# Side-chain preferences of a minibinder against a MobB domain

A site built largely from loops, with basic side chains and histidines set among glycines, amides and a tyrosine, poses a problem of desolvation: a binder must compensate each polar group that it takes away from water. The target here is a molybdopterin-guanine dinucleotide biosynthesis protein B (MobB) domain-containing protein from Bacillaceae, and the binder is a 70-residue minibinder. All structures and outcomes are computed, and none has been confirmed by experiment.

Target sequence: MAMVRPFVFQVVGYQNSGKTTLSERLIRLLTKEGLKVAAIKHHGHGGKPAVPEGKDSTRHMDAGAIASLVEGDGSLIMHAEQESWELHQQVSLLAELDPDIILIEGHKRAGYPKFVLVRNQGDEELPNQLEQVMAVLYWEAAPQNLHDVPVFPIKSHSMLDELFQIILKKMHR

Starting binder sequence: QLTLPESLAIFLRENRLRFVRGVWDGNRLLVEARDENGKLVFLIVTVTKDGKIYIAQDDDPDERRRRRRR

Predicted structure:
Amino acid sequence: MAMVRPFVFQVVGYQNSGKTTLSERLIRLLTKEGLKVAAIKHHGHGGKPAVPEGKDSTRHMDAGAIASLVEGDGSLIMHAEQESWELHQQVSLLAELDPDIILIEGHKRAGYPKFVLVRNQGDEELPNQLEQVMAVLYWEAAPQNLHDVPVFPIKSHSMLDELFQIILKKMHR
Amino acid sequence: QLTLPESLAIFLRENRLRFVRGVWDGNRLLVEARDENGKLVFLIVTVTKDGKIYIAQDDDPDERRRRRRR
């Protein structure tokens, strides 16, 4: 049975739930296992993300280009501007790199399979408000209002291996 | 034990936020606030069955951007 490529999944939760830390740990694990991983993050502070470094890129954009791509020695930096970027456009863009996995940090209301981080009791209803929850990870106490969803303590030594197995299972179907 | 207005007031002060409006959605108070630069900040205040108050900041602007374009 052939793997579905790319497998796209999300890591979501409210602010300070550990989304970035978990995403980094997953990328390290997946890369160590030989998978090519691309990542998307929503800049949640409003305004534009930091402009990529590069004098040539800046001059292209100042002159009115809609995008500037600068490549050297296998490193590539792209700056692109348009009125809005739908999530599926971002996924399509990264899919051109032929990754095995696209990891999306945030966009919790999107419809991709996702891991949900829960900080405390105040977050316990979040997983029930979202689509395609693969597992819930908790910092304090296990949510007791979930149905048919695996739940792991974020601090468990086996947590990452459990998530990896869930990812592999989804990829092979 | 602090009340919801007391808990919210402390959170806003500690984070240098100014209250704009709030609306109840079940056991949650959905709060809009502004930071020192005037940017919108979205909070969710949850009251649990045992009366505890939790405050989360929702940093996922797709939900917020539907209603607050500049």

Each mutant is made from, and compared with, the best design so far, called the incumbent. Mutations always refer to the binder.

## Helix 2 near the target's basic loop

D62R gives a far poorer predicted binder. Asp62, in the binder's second helix, has no persistent target contact in the starting design, and the mutant cannot be placed reliably on the target, so no lost contact explains the result. The charge reversal may be unfavorable near the target loop that carries His107, Lys108 and Arg109. Asp62 is retained.

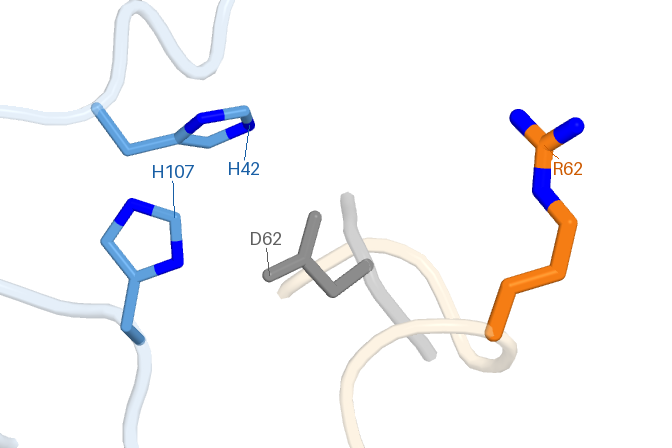
D62R overlaid on the earlier design's pose, with the old side chain in gray, the new one in orange, and target His42 and His107 in blue. Dashes in these pictures mark polar contacts in a single prediction; a bond that most other predictions lack is treated as absent in the text.

With E63R, predicted affinity decreases sharply. Binder Glu63 only grazes target Arg109, and the arginine mutant has no well-defined binding mode. The loss of so light a contact seems too small a cause, and repulsion from the basic loop is a likelier one. The starting design remains the incumbent.

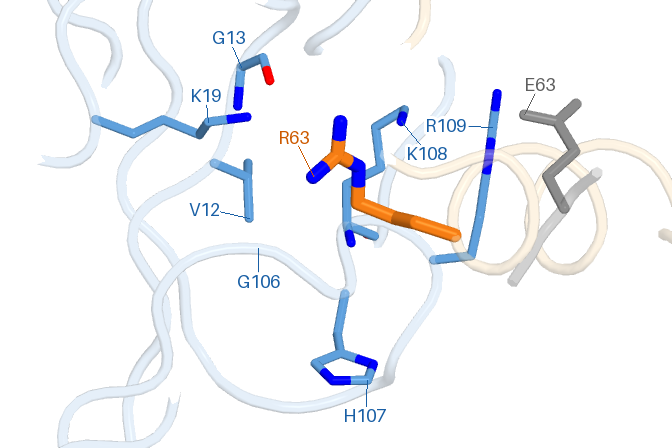
E63R overlaid on the earlier pose, among target residues including Lys19, His107, Lys108 and Arg109.

## Strand 4 and its flanking loops

Q57I improves the modelled interface. Gln57, on binder strand 4, pairs with target Gln15 through a backbone hydrogen bond, packs against it and also hydrogen-bonds to it through a side chain. Isoleucine keeps the pairing and packing but gives up the side-chain bond. Its β-branched shape favors an extended backbone, which may steady the paired strand. Q57I is carried forward.

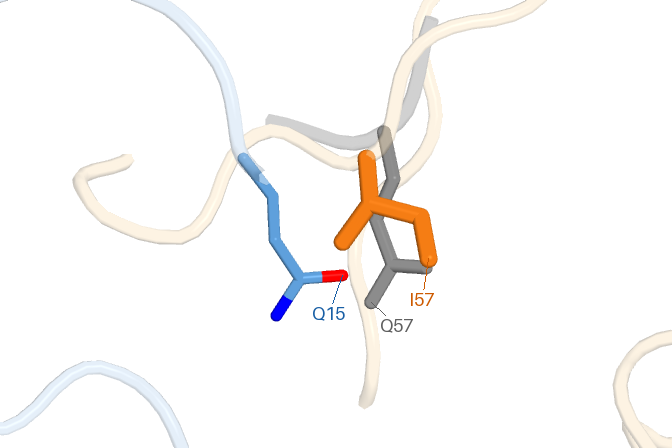
Q57I beside target Gln15.

I57S+R66H is predicted to be very harmful. In the incumbent, binder Ile57 pairs with and packs against target Gln15, while Arg66 in helix 2 hydrogen-bonds to target His42. The double mutant yields no dependable complex. Serine offers less packing surface and a weaker strand preference than isoleucine, but the effects of the two mutations cannot be separated, and neither is kept.

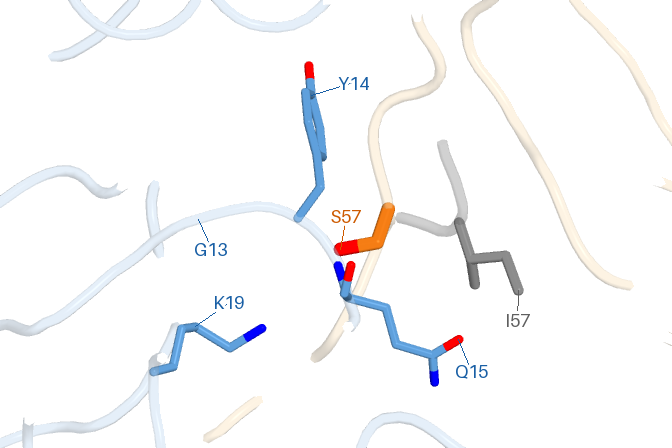
I57S overlaid on the earlier pose, with target Gly13, Tyr14, Gln15 and Lys19.

On introducing D59I, the modelled interface deteriorates severely. Asp59, in the binder loop after strand 4, forms a salt bridge with target Lys19 and rests against target Gln15 and Gly44. The mutant's position on the target is uncertain. Isoleucine would presumably crowd the lysine with a nonpolar group while removing its counter-charge. The aspartate stays.

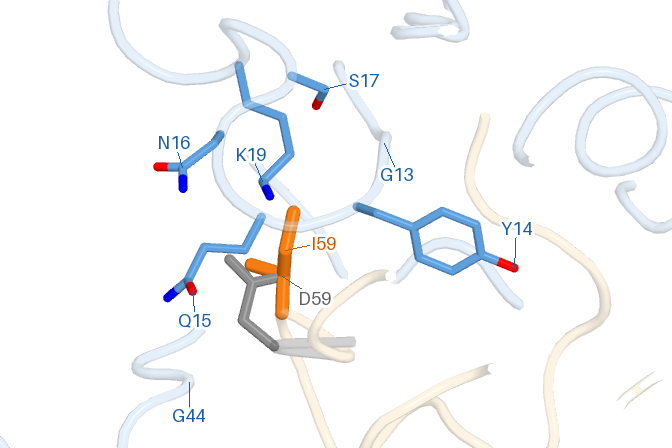
D59I overlaid on the earlier pose, with target residues including Gln15, Lys19 and Gly44.

D50R causes a large decrease in predicted affinity and is discarded. Asp50, in the binder loop before strand 4, makes only glancing contact with target Gln121, and no credible arrangement emerges for the mutant. That contact does not account for the effect. Added positive charge may disfavor approach to a basic site, or the loop's conformation may depend on aspartate.

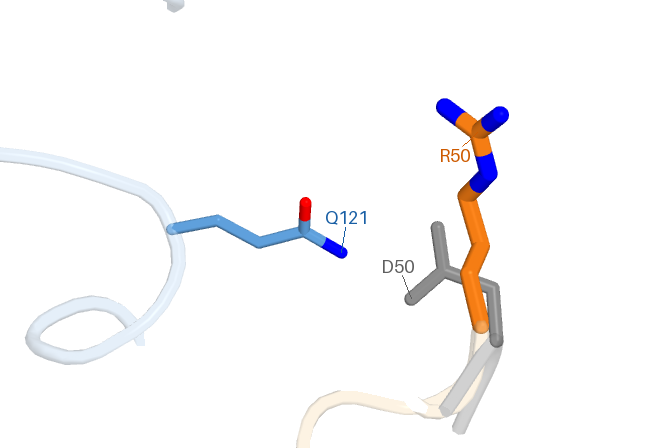
D50R overlaid on the earlier pose, next to target Gln121.

## Helix 2 and the neighboring sheet

R66Y yields a better predicted binder and becomes the incumbent. The hydrogen bond from binder Arg66 to target His42 disappears, and the tyrosine forms no lasting target contact in this mutant, so direct contacts do not explain the gain. Removing a positive charge from helix 2 may help, which would agree with the results at binder positions 62 and 63.

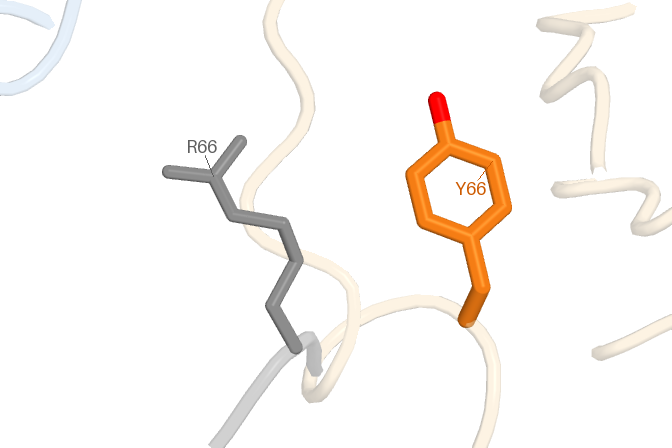
R66Y with the old binder overlaid on the new pose and no target residue near enough to be drawn.

E32L is predicted to be strongly harmful. Glu32, on binder strand 2, has no regular partner on the target, yet the leucine mutant lacks a reliable docking geometry. Any explanation is indirect: the carboxylate may contribute to overall charge complementarity or to the binder's own fold. Leucine is not adopted.

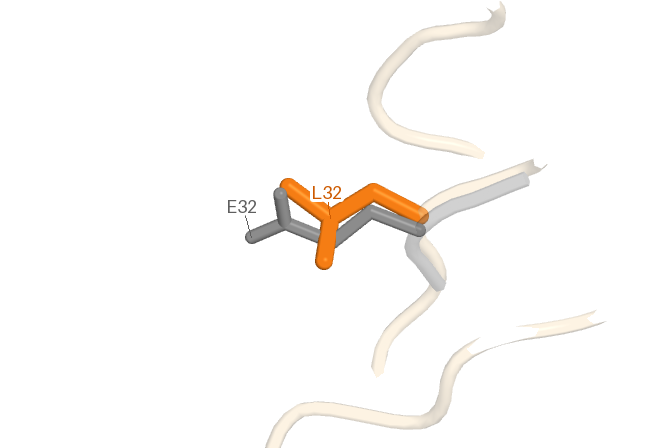
E32L overlaid on the earlier pose, with no target residue within drawing range.

## The sheet around target Tyr14

With I44V, predicted affinity increases. Both isoleucine and valine at this position of binder strand 3 pack against target Tyr14. Valine keeps the hydrophobic, β-branched character with one methylene fewer, and may let the ring sit more comfortably on the sheet, although the contacts themselves show no difference. Val44 joins the incumbent.

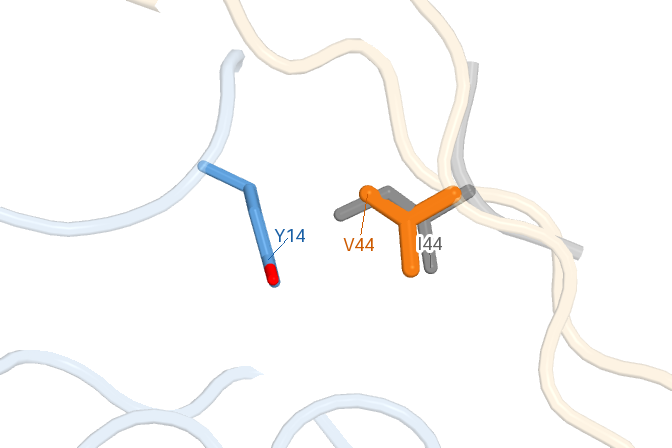
I44V against target Tyr14.

R28I+D58L makes a much poorer predicted binder. Arg28, on binder strand 2, hydrogen-bonds to target Gln129, and Asp58, on strand 4, lies against target Tyr14 while forming a salt bridge with target Lys108. The mutant has no trustworthy placement. Neither aliphatic replacement can make those polar interactions, which plausibly explains the loss without showing which mutation matters more. Both are dropped.

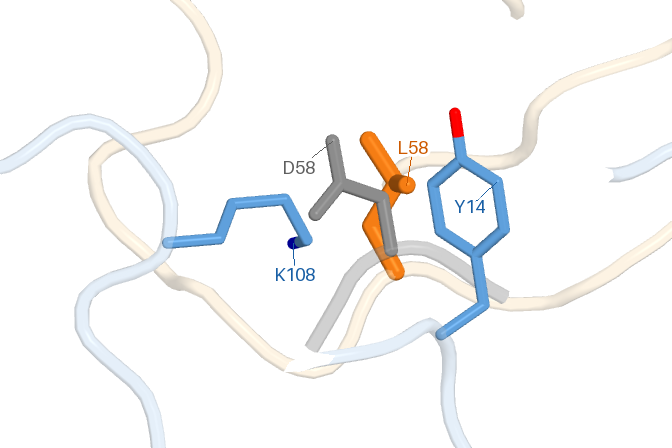
D58L overlaid on the earlier pose, with target Tyr14 and Lys108.

## The interface margin and the loop after strand 4

L40E is predicted to be harmless, with no evident benefit. Leu40, on binder strand 3, has no sustained target contact, and glutamate merely brushes target His45. A position so peripheral can apparently accept either a nonpolar or an acidic side chain. The incumbent is unchanged.

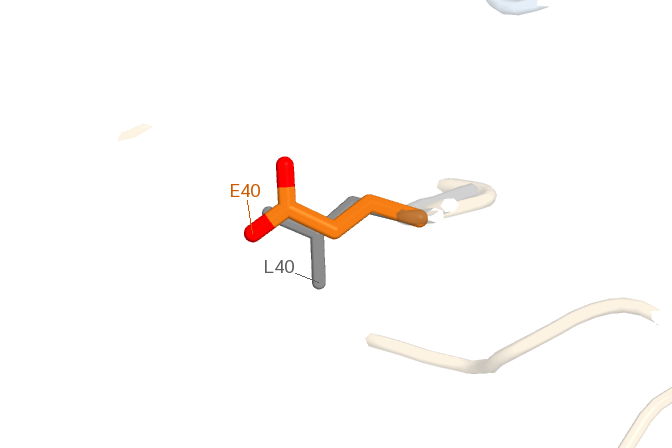
L40E, with no target residue close enough to appear.

I55V leaves predicted affinity about the same. Either side chain at this position of binder strand 4 makes only marginal contact with target Arg119, and both suit a β-strand, so the shortening probably alters little. Ile55 is kept.

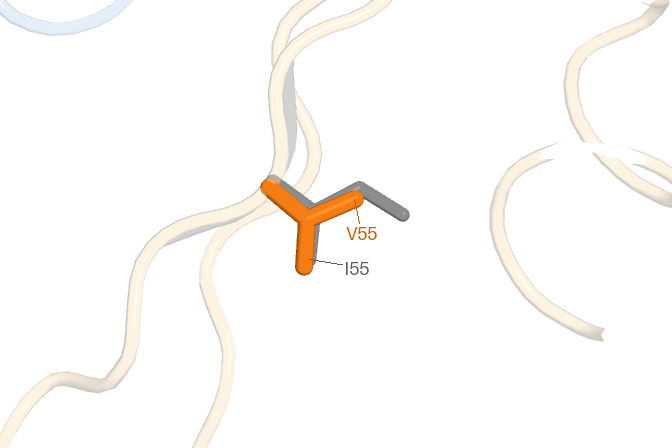
I55V, with no target residue near enough to be shown.

Under D59G, the modelled interface deteriorates greatly. Binder Asp59 packs against target Gln15 and pairs its charge with target Lys19, whereas the glycine mutant settles into no convincing complex. Glycine may also loosen the loop, but since both a bulky nonpolar replacement and a minimal one fare badly, the missing carboxylate is the simplest shared explanation. Asp59 is again retained.

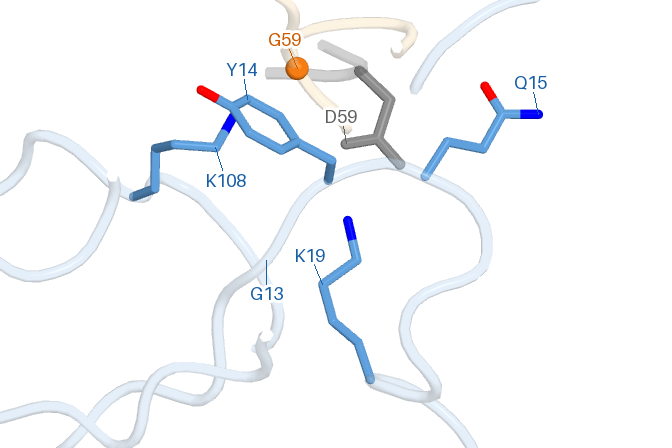
D59G overlaid on the earlier pose, with target residues including Gln15, Lys19 and Lys108.

E32D+L40E is predicted to be helpful, and both mutations are carried forward. Neither position holds a stable target contact before or after, and the differences lie elsewhere. Binder Lys39 gains a hydrogen bond to the backbone of target Gly44, and binder Pro61 now packs against target His42 and His107. Binder Asp60 loses its packing with target His42 and Gly106, while binder Arg65 no longer sits close to the like-charged target Arg109.

These shifts suggest a small resettling of the binder. Because L40E alone is neutral on the same incumbent, the gain appears to require E32D, either by itself or in cooperation with Glu40.

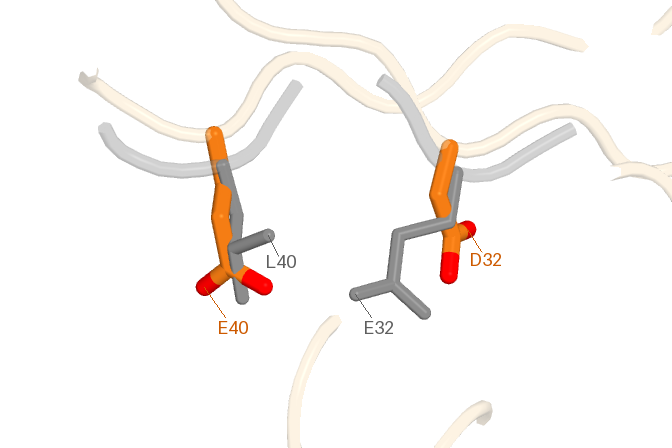
E32D+L40E, with no target residue within drawing range.

## Helix 2 beside target Arg109

Y66F has no appreciable effect on predicted affinity. In the current incumbent, binder Tyr66 lies against target Arg109, and phenylalanine does the same, which suggests that the ring suffices without its hydroxyl. The hydrogen bond from binder Lys39 to the backbone of target Gly44 is lost at no apparent net cost. Tyr66 stays.

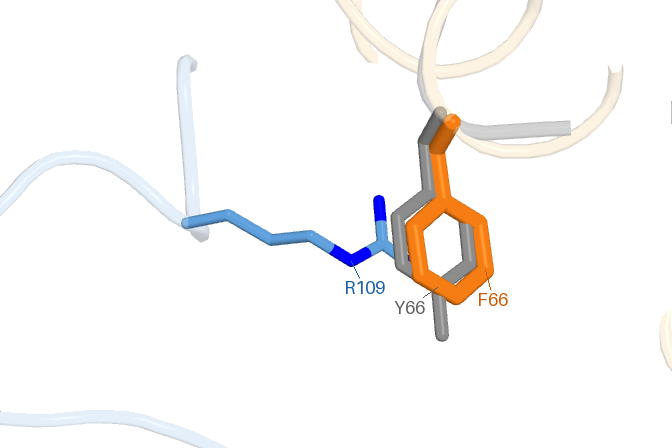
Y66F beside target Arg109.

## The whole interface

The best design overall carries E32D+L40E+I44V+Q57I+R66Y. It is a far better predicted binder than the starting design, and its interface is modelled with confidence.

Final binder sequence: QLTLPESLAIFLRENRLRFVRGVWDGNRLLVDARDENGKEVFLVVTVTKDGKIYIAIDDDPDERRYRRRR

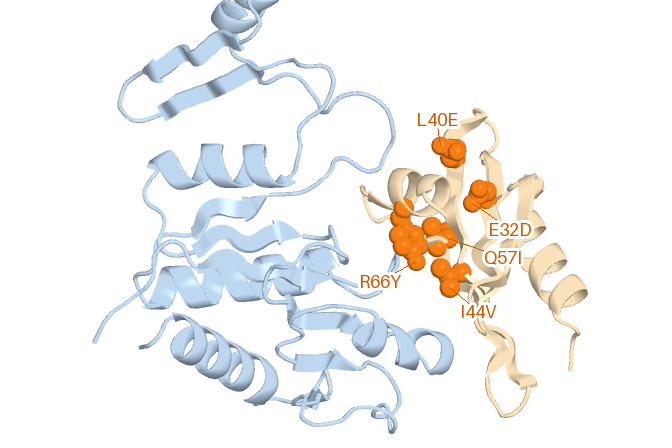
The whole final complex, with the target in pale blue, the binder in pale orange and the side chains that differ from the start as orange spheres.

The predictions favor an acidic stretch running from binder strand 4 into helix 2. Asp59 forms a salt bridge with target Lys19, Asp58 and Asp60 with target Lys108, and Glu63 with target Lys108 and Arg109. Binder Asp60 also hydrogen-bonds to the backbone of that target loop, and Asp62 to target His107. Single mutations support the acids at positions 59, 62 and 63, whereas the case for Asp58 rests on a double mutant and that for Asp60 on contacts alone.

Beside this stretch, the models favor compact nonpolar residues, Val44 and Ala56, against target Tyr14, and isoleucine at position 57, where the backbone pairs with target Gln15. Binder Thr46, Thr48 and Tyr54, none of them varied, cover target Asn120 to Gly122. Either tyrosine or phenylalanine suits position 66. Away from direct contact, an acid is preferred at position 32, with Asp32 plus Glu40 the best combination tried, and position 55 accepts isoleucine or valine.

The predictions disfavor arginine in place of the acids at positions 50, 62 and 63, and removal of the carboxylate at 32 or 59. Positive charge still has a place where it finds a partner, as binder Arg65 does in target Glu86 and binder Arg28 in target Gln129, but the surface facing the target's lysines is best kept acidic.